How can a small helical protein grip a surface where greasy side chains lie among serines and charged groups? It has to cover the nonpolar patches without leaving polar atoms cut off from both water and a partner. The target here is a beta-lactamase hydrolase-like protein phosphatase-like domain-containing protein from Hahella, and the binder is a 72-residue minibinder with three helices.

Target sequence: MAFITSRRRLTVSITRLAIDFYVTSSLSSDELEAAAQLGVRSIVNNEPDQEAESESLRRGADALGLSYHSVPSHINADEQTQISSFIDIMEHCEKPVLAFCRSVSNGISLWVMSETRHK

Starting binder: SPETPAEKFMRMVNQYVKSPEERRELFEKMRELYKSITGEDDFAADMNPEDDEDFKKIVKRFGEFLDRLEQQ

Structure prediction before any mutation:
């Protein structure tokens, strides 16, 4: 189920998975603005191949007062390291979180694992 | 030969979830998330996550749910 903010004329696809966790399959300035309006505090980019746009997104998040975190790229890390990095980020970052995952199902899997492993 | 969401979820659970307590916590989170997405609070309501056979079924069902979401 996707939540669409009623106060914007542009449609964004941000799915709320929990009280403090959202996922999006697309991350642009529109999603950053929607996240800020939803009260999100941290952005987590799980799509390492988007590094070409990372600096622009980081600057956009900073301008909105949001923390920006990125999982290591496929070039620099295997999947196990990327999952562990996500879990570590989730353990320490300010909530609520908006996570960018091209697959909502993958975002769900990561969130469920991170919530289990925090303790 | 790409891995489906269900296959990936089951693999992750097998790797990272070891104890009966971790299984119970995972189950609670699966139920919370299922309710958040579908509005229904009945996900695997008759199952015990600390039972090995039930836990396998719970994880399989949640994986199938993930497959359905991916197809949307």
């Amino acid at each position: 189920m996707a939540f669409i903010t009623s106060r914007r004329r542009l449609t964004v696809s941000i799915t709320r998975l929990a009280i403090d966790f959202y996922v999006t399959s697309s991350l642009s300035s529109d999603e950053l603005e929607a996240a800020a309006q939803l009260g999100v505090r941290s952005i987590v980019n799980n799509e390492p191949d988007q590094e070409a746009e990372s600096e622009s997104l980081r600057r956009g998040a900073d301008a909105l007062g949001l923390s920006y975190h990125s999982v290591p790229s496929h070039i620099n890390a295997d999947e196990q390291t990327q999952i562990s990095s996500f879990i570590d980020i989730m353990e320490h970052c300010e909530k609520p979180v908006l996570a960018f995952c091209r697959s909502v199902s993958n975002g769900i899997s990561l969130w469920v694992m991170s919530e289990t492993r925090h303790k | 030969s790409p891995e489906t969401p269900a296959e990936k979820f089951m693999r992750m659970v097998n790797q990272y979830v070891k104890s009966p307590e971790e299984r119970r916590e995972l189950f609670e989170k699966m139920r919370e998330l299922y309710k958040s997405i579908t509005g229904e609070d009945d996900f695997a309501a008759d199952m015990n996550p600390e039972d090995d056979e039930d836990f396998k079924k719970i994880v399989k069902r949640f994986g199938e749910f993930l497959d359905r979401l991916e197809q949307q």

All structures and binding outcomes here are computed predictions, and none comes from an experiment. Each mutant is made from and compared with the template, the best design so far. Substitutions are always in the binder. Residues numbered above 72 belong to the target, and lower numbers to the binder unless stated otherwise.

## Mutant 1

What happens with Pro5 to Thr, Phe62 to Met and Leu66 to Gln?

The mutant ranks worse. Pro5 rests on Ser105 and Phe62 on Ile108, but their replacements only graze these partners. Gln66 keeps its packing and trades a backbone hydrogen bond to Ser105 for a bond to Ser109. Looser packing at positions 5 and 62 may be the cost, though no substitution is isolated.

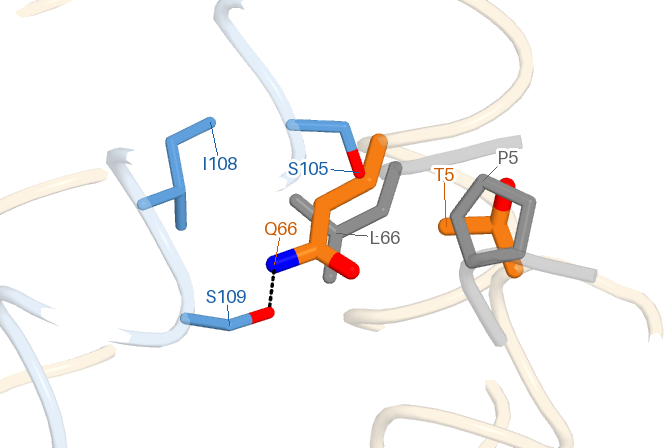
Leu66 to Gln and Pro5 to Thr, with old side chains gray, new ones orange, and target Ser105, Ile108 and Ser109 blue. Here and below, any dashes link polar atoms that lie close in one sampled model; the description keeps to bonds found in a majority of the models.

## Mutant 2

How does Glu70 to Met, in helix 3, fare?

It is predicted to weaken binding greatly. Glu70 hydrogen-bonds to Ser103 and Ser105, whereas the mutant cannot be placed reliably on the target. A long nonpolar side chain probably suits these hydroxyl groups poorly.

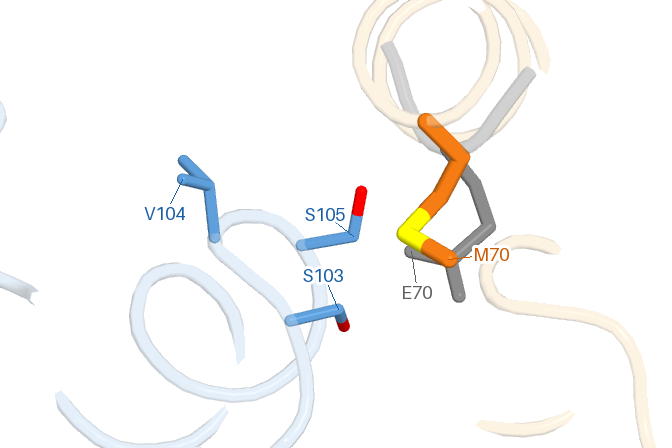
Glu70 to Met beside target Ser103, Val104 and Ser105.

## Mutant 3

What comes of Tyr16 to Trp with Glu22 to Gln?

This is expected to be a much stronger binder, and it becomes the template. In helix 1, Tyr16 lies against Ile83 and Arg117, while the broader Trp covers Ile83, Ser84, Ile87 and Met113. In helix 2, Glu22 only brushes Thr116, but Gln hydrogen-bonds to the Arg117 backbone. Either change, or both, could account for the gain.

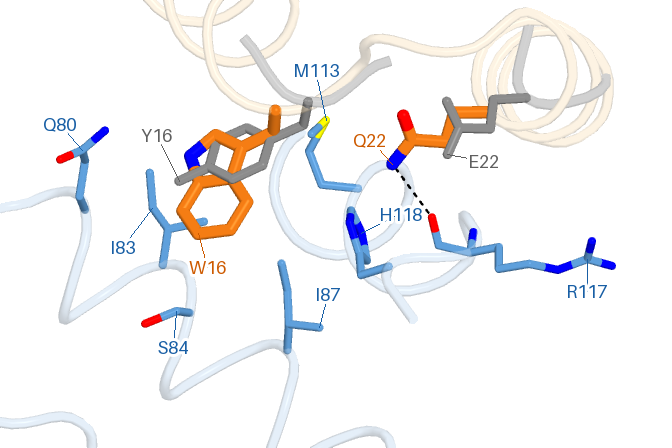
Tyr16 to Trp and Glu22 to Gln with target Ile83, Ile87, Met113 and Arg117.

## Mutant 4

What about Pro5 to Asn, Val13 to Phe and Leu33 to Val?

Together they rank far worse. Asn5 largely lets go of Ser105, Phe13 gains packing on Val112 and Met113, and Val33 still meets Ile108 and Trp111. Elsewhere, Val17 leaves Met113 and Glu25 leaves Thr116. The changes in size may unsettle the fit, but their separate effects are unknown.

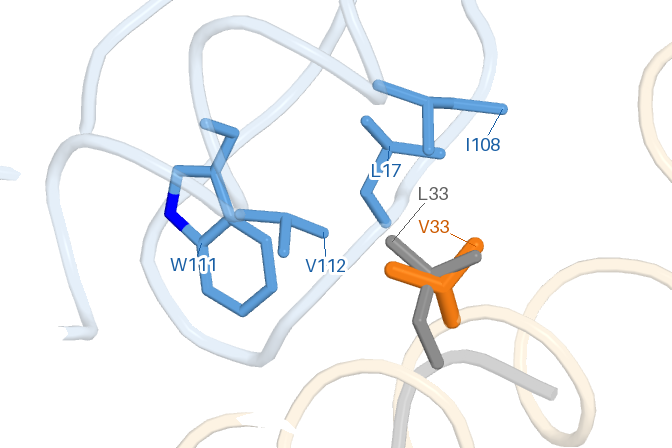
Leu33 to Val among target Leu17, Ile108, Trp111 and Val112.

## Mutant 5

What does Ser36 to Asn do in helix 2?

A weaker binder is expected. Both side chains hydrogen-bond to the backbone of the target's Leu17, so the contacts do not explain the difference.

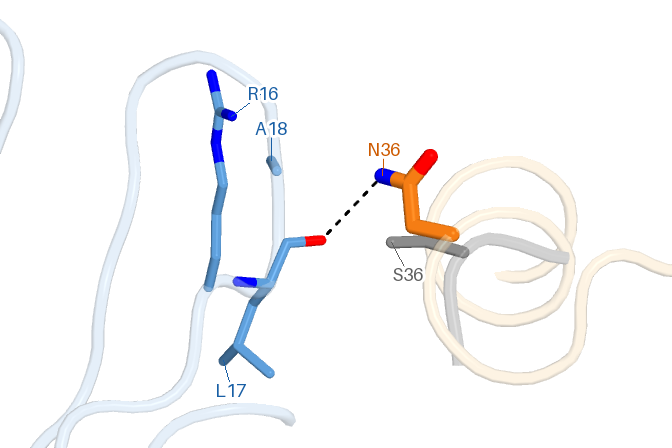
Ser36 to Asn beside target Arg16, Leu17 and Ala18.

## Mutant 6

How do Lys29 to Asn, Ser36 to Lys and Glu70 to Trp combine?

They are predicted to weaken binding sharply, and no dependable complex emerges. In the template, Lys29 lies on Trp111 and forms a salt bridge with Glu115, Ser36 bonds to the target's Leu17, and Glu70 bonds to Ser103 and Ser105. Nonpolar bulk at position 70 is again a suspect, though any of the three could contribute.

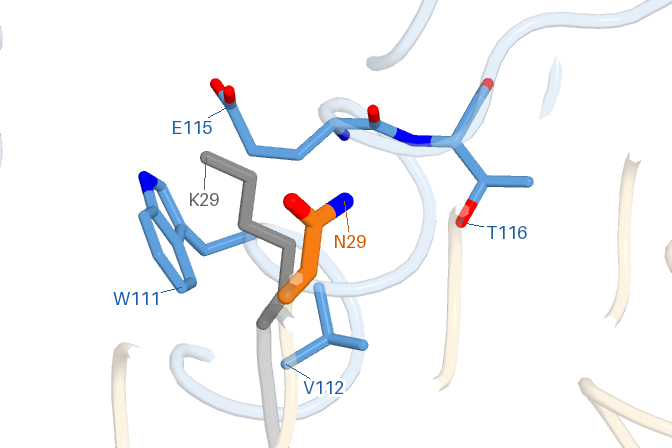
Lys29 to Asn near target Trp111, Val112 and Glu115.

## Mutant 7

Where do Gln22 to Thr and Leu26 to Tyr leave the design?

It ranks far worse. Thr22 loses the bond to the Arg117 backbone and finds no lasting partner. Tyr26 keeps leucine's contacts with Val112 and Thr116, adding Met113 and a hydrogen bond to Thr116, while Val17 loses Met113. The lost bond or crowding by the ring may outweigh the additions.

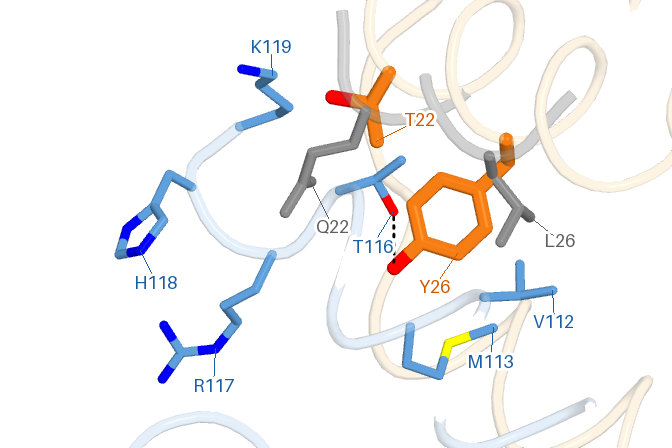
Leu26 to Tyr and Gln22 to Thr with target Val112, Met113, Thr116 and Arg117.

## Mutant 8

What follows from Trp16 to Phe with Glu25 to Lys?

Predicted binding is about the same, so the template stays. Phe16 holds Ile83 and Met113 but gives up Ser84 and Ile87. Lys25 remains against Thr116, with its hydrogen bond going to the backbone of His118 instead of Arg117. The substitutions could both be neutral, or they could cancel.

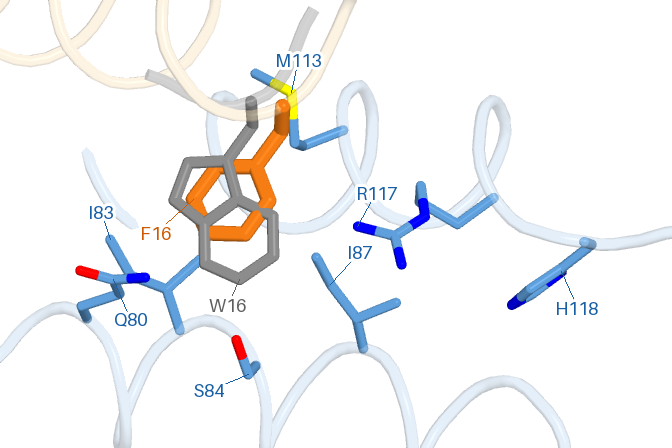
Trp16 to Phe facing target Ile83, Ser84, Ile87 and Met113.

## Mutant 9

What is the effect of Arg11 to Glu in helix 1?

The reversal is predicted to weaken binding. Arg11 forms a salt bridge with Glu79, whereas Glu11 makes no consistent contact. Replacing an attraction with a pair of like charges is the likely cause.

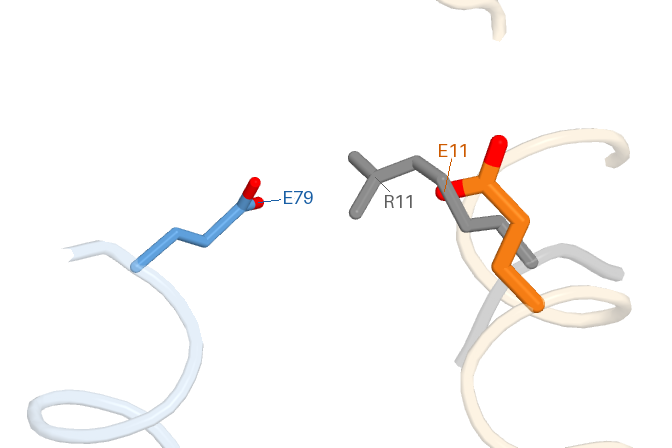
Arg11 to Glu opposite target Glu79.

## Mutant 10

How does Val13 to Tyr, also in helix 1, compare?

It ranks worse. Like valine, tyrosine only skims Met113. Phe9, Gln22 and Leu33 gain contacts, but Val17 loses Met113, as in the mutant carrying Phe13. An aromatic ring here may disturb its neighbours, though the contacts give no clear cause.

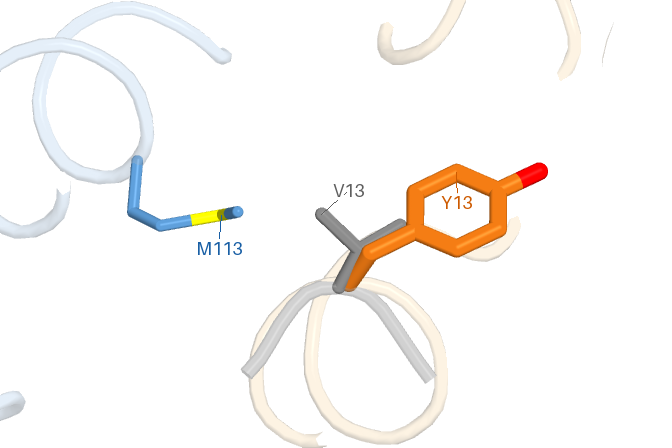
Val13 to Tyr near target Met113.

## Mutant 11

What does Glu25 to Lys do alone?

It is predicted to strengthen binding and is carried forward. Glu25 lies against Thr116 and Arg117, bonding to the latter's backbone, while Lys25 lies against Glu115. A positive charge plausibly suits that acidic neighbour, although no salt bridge appears. Elsewhere, Phe9, Gln15 and Trp16 gain contacts, while Lys8 loses its bridge to Glu79 and Val17 leaves Met113. By comparison, Phe16 probably cancels this benefit in mutant 8.

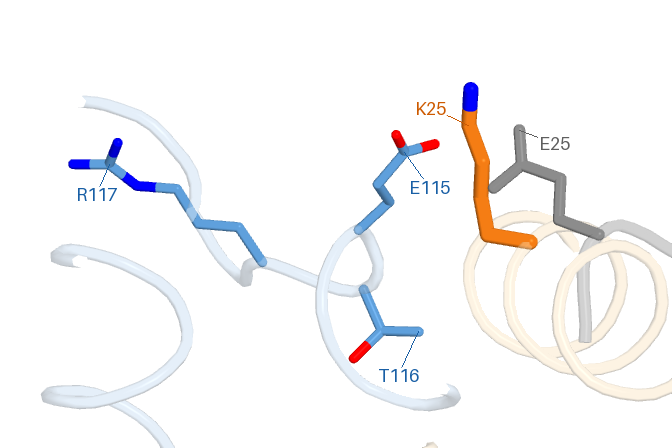
Glu25 to Lys beside target Glu115, Thr116 and Arg117.

## Mutant 12

What results from Lys8 to Ser, Gln22 to Ser and Leu66 to Tyr?

This is expected to be a far weaker binder, and its placement is uncertain. In the template, Lys8 hydrogen-bonds to Asn106, Gln22 bonds to Thr116 and His118, and Leu66 fits against Ser105 and Ile108. The serines may be too short or the tyrosine too large, but these possibilities cannot be separated.

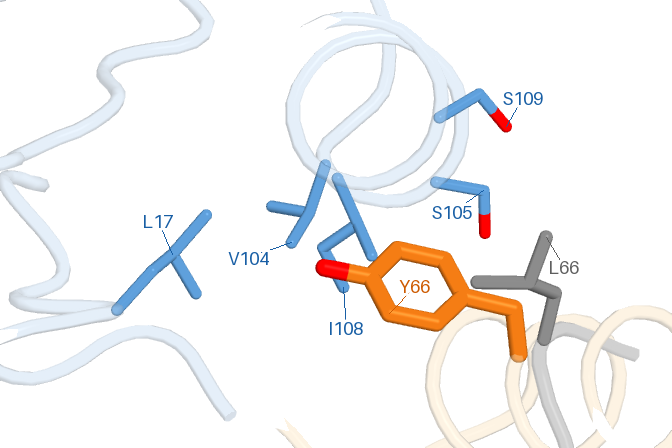
Leu66 to Tyr, with the mutant laid onto the template's pose, near target Ser105, Ile108 and Ser109.

## Mutant 13

And Lys8 to Ser paired with Met12 to His?

The pair ranks worse. Ser8 loses the bond to Asn106. Met12 nestles among Ile83, Ser109, Leu110 and Met113, whereas His gives up Ser109 and Leu110 and hydrogen-bonds to Glu79. A flexible nonpolar chain probably fills this spot better than a polar ring, though Ser8 may share the cost.

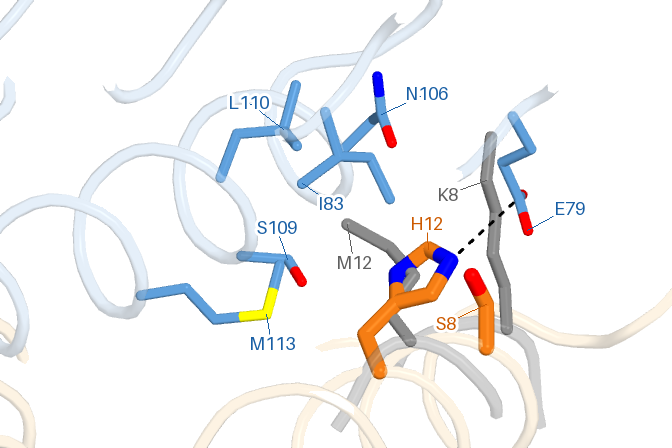
Met12 to His and Lys8 to Ser with target Glu79, Ile83, Asn106, Leu110 and Met113.

## Mutant 14

What happens with Trp16 to Tyr, Leu26 to Ala and Lys29 to Ala?

The result is expected to be a stronger binder and becomes the template. Tyr16 keeps Ile83, Ile87 and Met113, exchanging hydrogen bonds with Thr116 and His118 for bonds with Gln80, Ser84 and Arg117. Ala26 has only glancing contact where leucine presses on Val112 and Met113. Ala29 still meets Trp111, Val112 and Glu115, without the salt bridge. Lys8 regains Glu79, and Gln22 loses its hydrogen bonds. Smaller side chains may let helix 2 settle more comfortably, but the credit belongs to the combination.

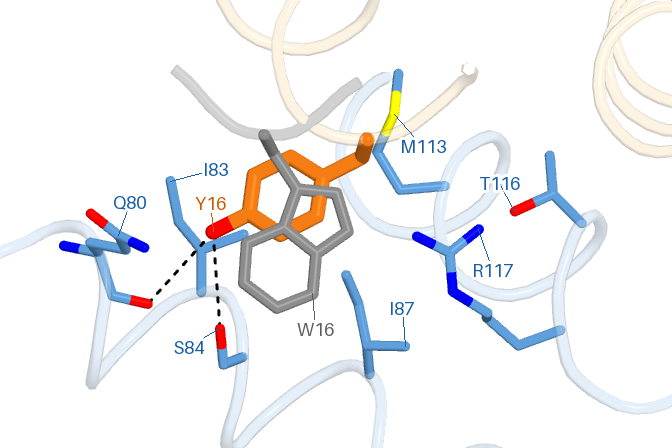
Trp16 to Tyr among target Gln80, Ile83, Ser84, Ile87 and Met113.

## Mutant 15

How does Glu70 to Thr turn out?

The ranking is essentially unchanged, and the template keeps Glu. Thr70 loses the bonds to Ser103 and Ser105, and Leu66 loses its backbone bond to Ser105. These bonds seem dispensable in this template, suggesting that the trouble with Met70 lies more in its nonpolar bulk.

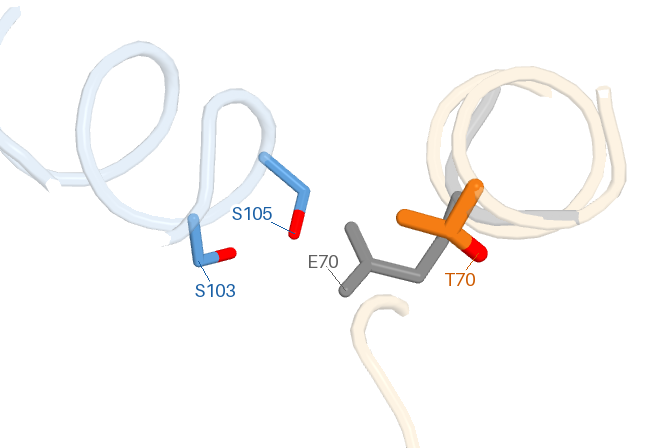
Glu70 to Thr beside target Ser103 and Ser105.

## Mutant 16

What about Gln15 to Leu in helix 1?

Predicted binding stays about level, and the substitution is not kept. Both side chains scarcely reach Gln80, so their chemistry probably matters little to the interface.

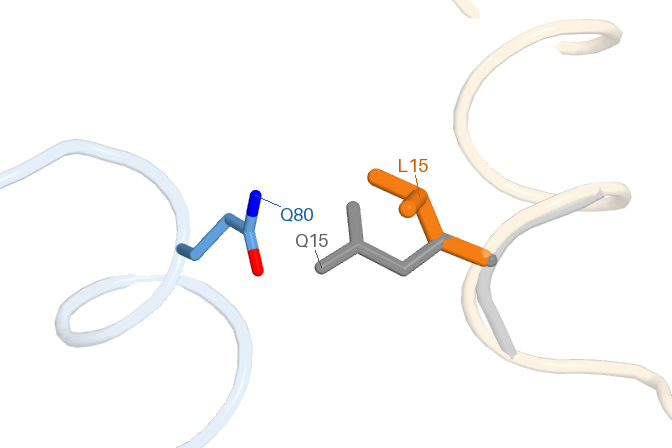
Gln15 to Leu near target Gln80.

## Mutant 17

What comes of Glu32 to Ala in helix 2?

It ranks about the same, leaving the template in place. Glu32 leans on Trp111 but sits near the like charge of Glu115, while Ala32 has no lasting contact. Lost packing and relieved repulsion may balance.

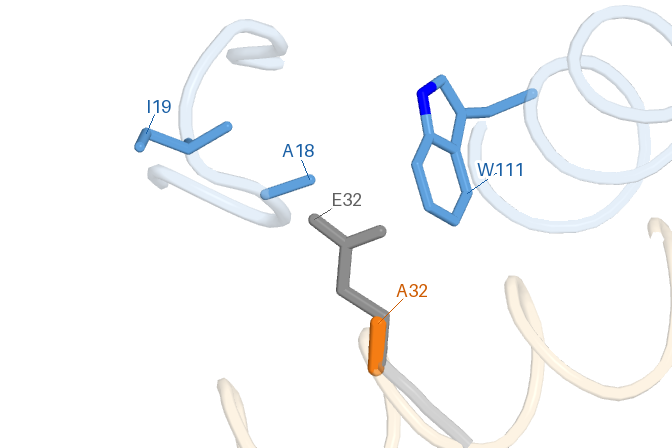
Glu32 to Ala near target Ala18, Ile19 and Trp111.

## What the target asks of a binder

The best design overall is mutant 14: SPETPAEKFMRMVNQYVKSPEQRRKAFEAMRELYKSITGEDDFAADMNPEDDEDFKKIVKRFGEFLDRLEQQ

It ranks far better than the start, and its interface is predicted with confidence. It carries Glu22 to Gln, Glu25 to Lys, Leu26 to Ala and Lys29 to Ala, with position 16 back at Tyr.

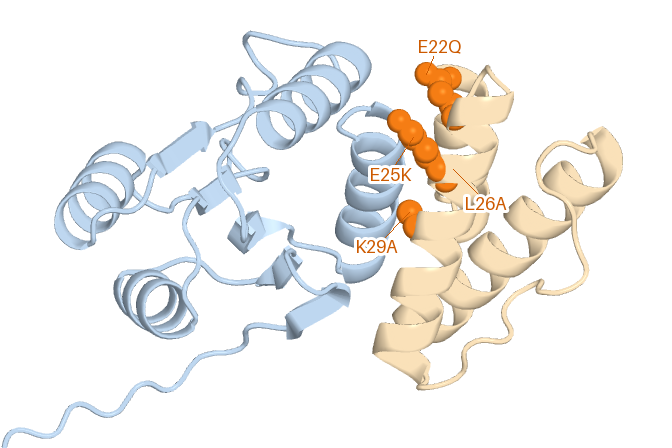
The final complex, with the target pale blue, the binder pale orange and side chains that differ from the start as orange spheres.

The predictions favor a nonpolar core drawn from all three helices. Phe9, Met12 and Tyr16 cover the patch around Ile83, Ser109 and Met113, with position 16 suited to an aromatic ring that can hydrogen-bond, either Tyr or Trp. Ala29, Met30, Leu33, Phe62 and Leu66 cover Ile108, Trp111 and Val112, and Pro5 rests on Ser105. Alanines at 26 and 29 are favored in combination with Tyr16.

Around that core, the predictions favor positive side chains near the target's acids: Lys8 and Arg11 by Glu79, and Lys25 near Glu115 and Thr116. The best design also has Gln22 against Thr116, a small Ser36 at the backbone of the target's Leu17, and a polar residue at 70, where Glu and Thr rank alike. Positions 15 and 32 tolerate the substitutions tried.

Single substitutions argue against an acid at 11, Tyr at 13, Asn at 36 and Met at 70. Evidence from combined substitutions is less certain, but it discourages His at 12, Tyr at 26 or 66, Trp at 70, and shortening Lys8, Gln22 or Leu33.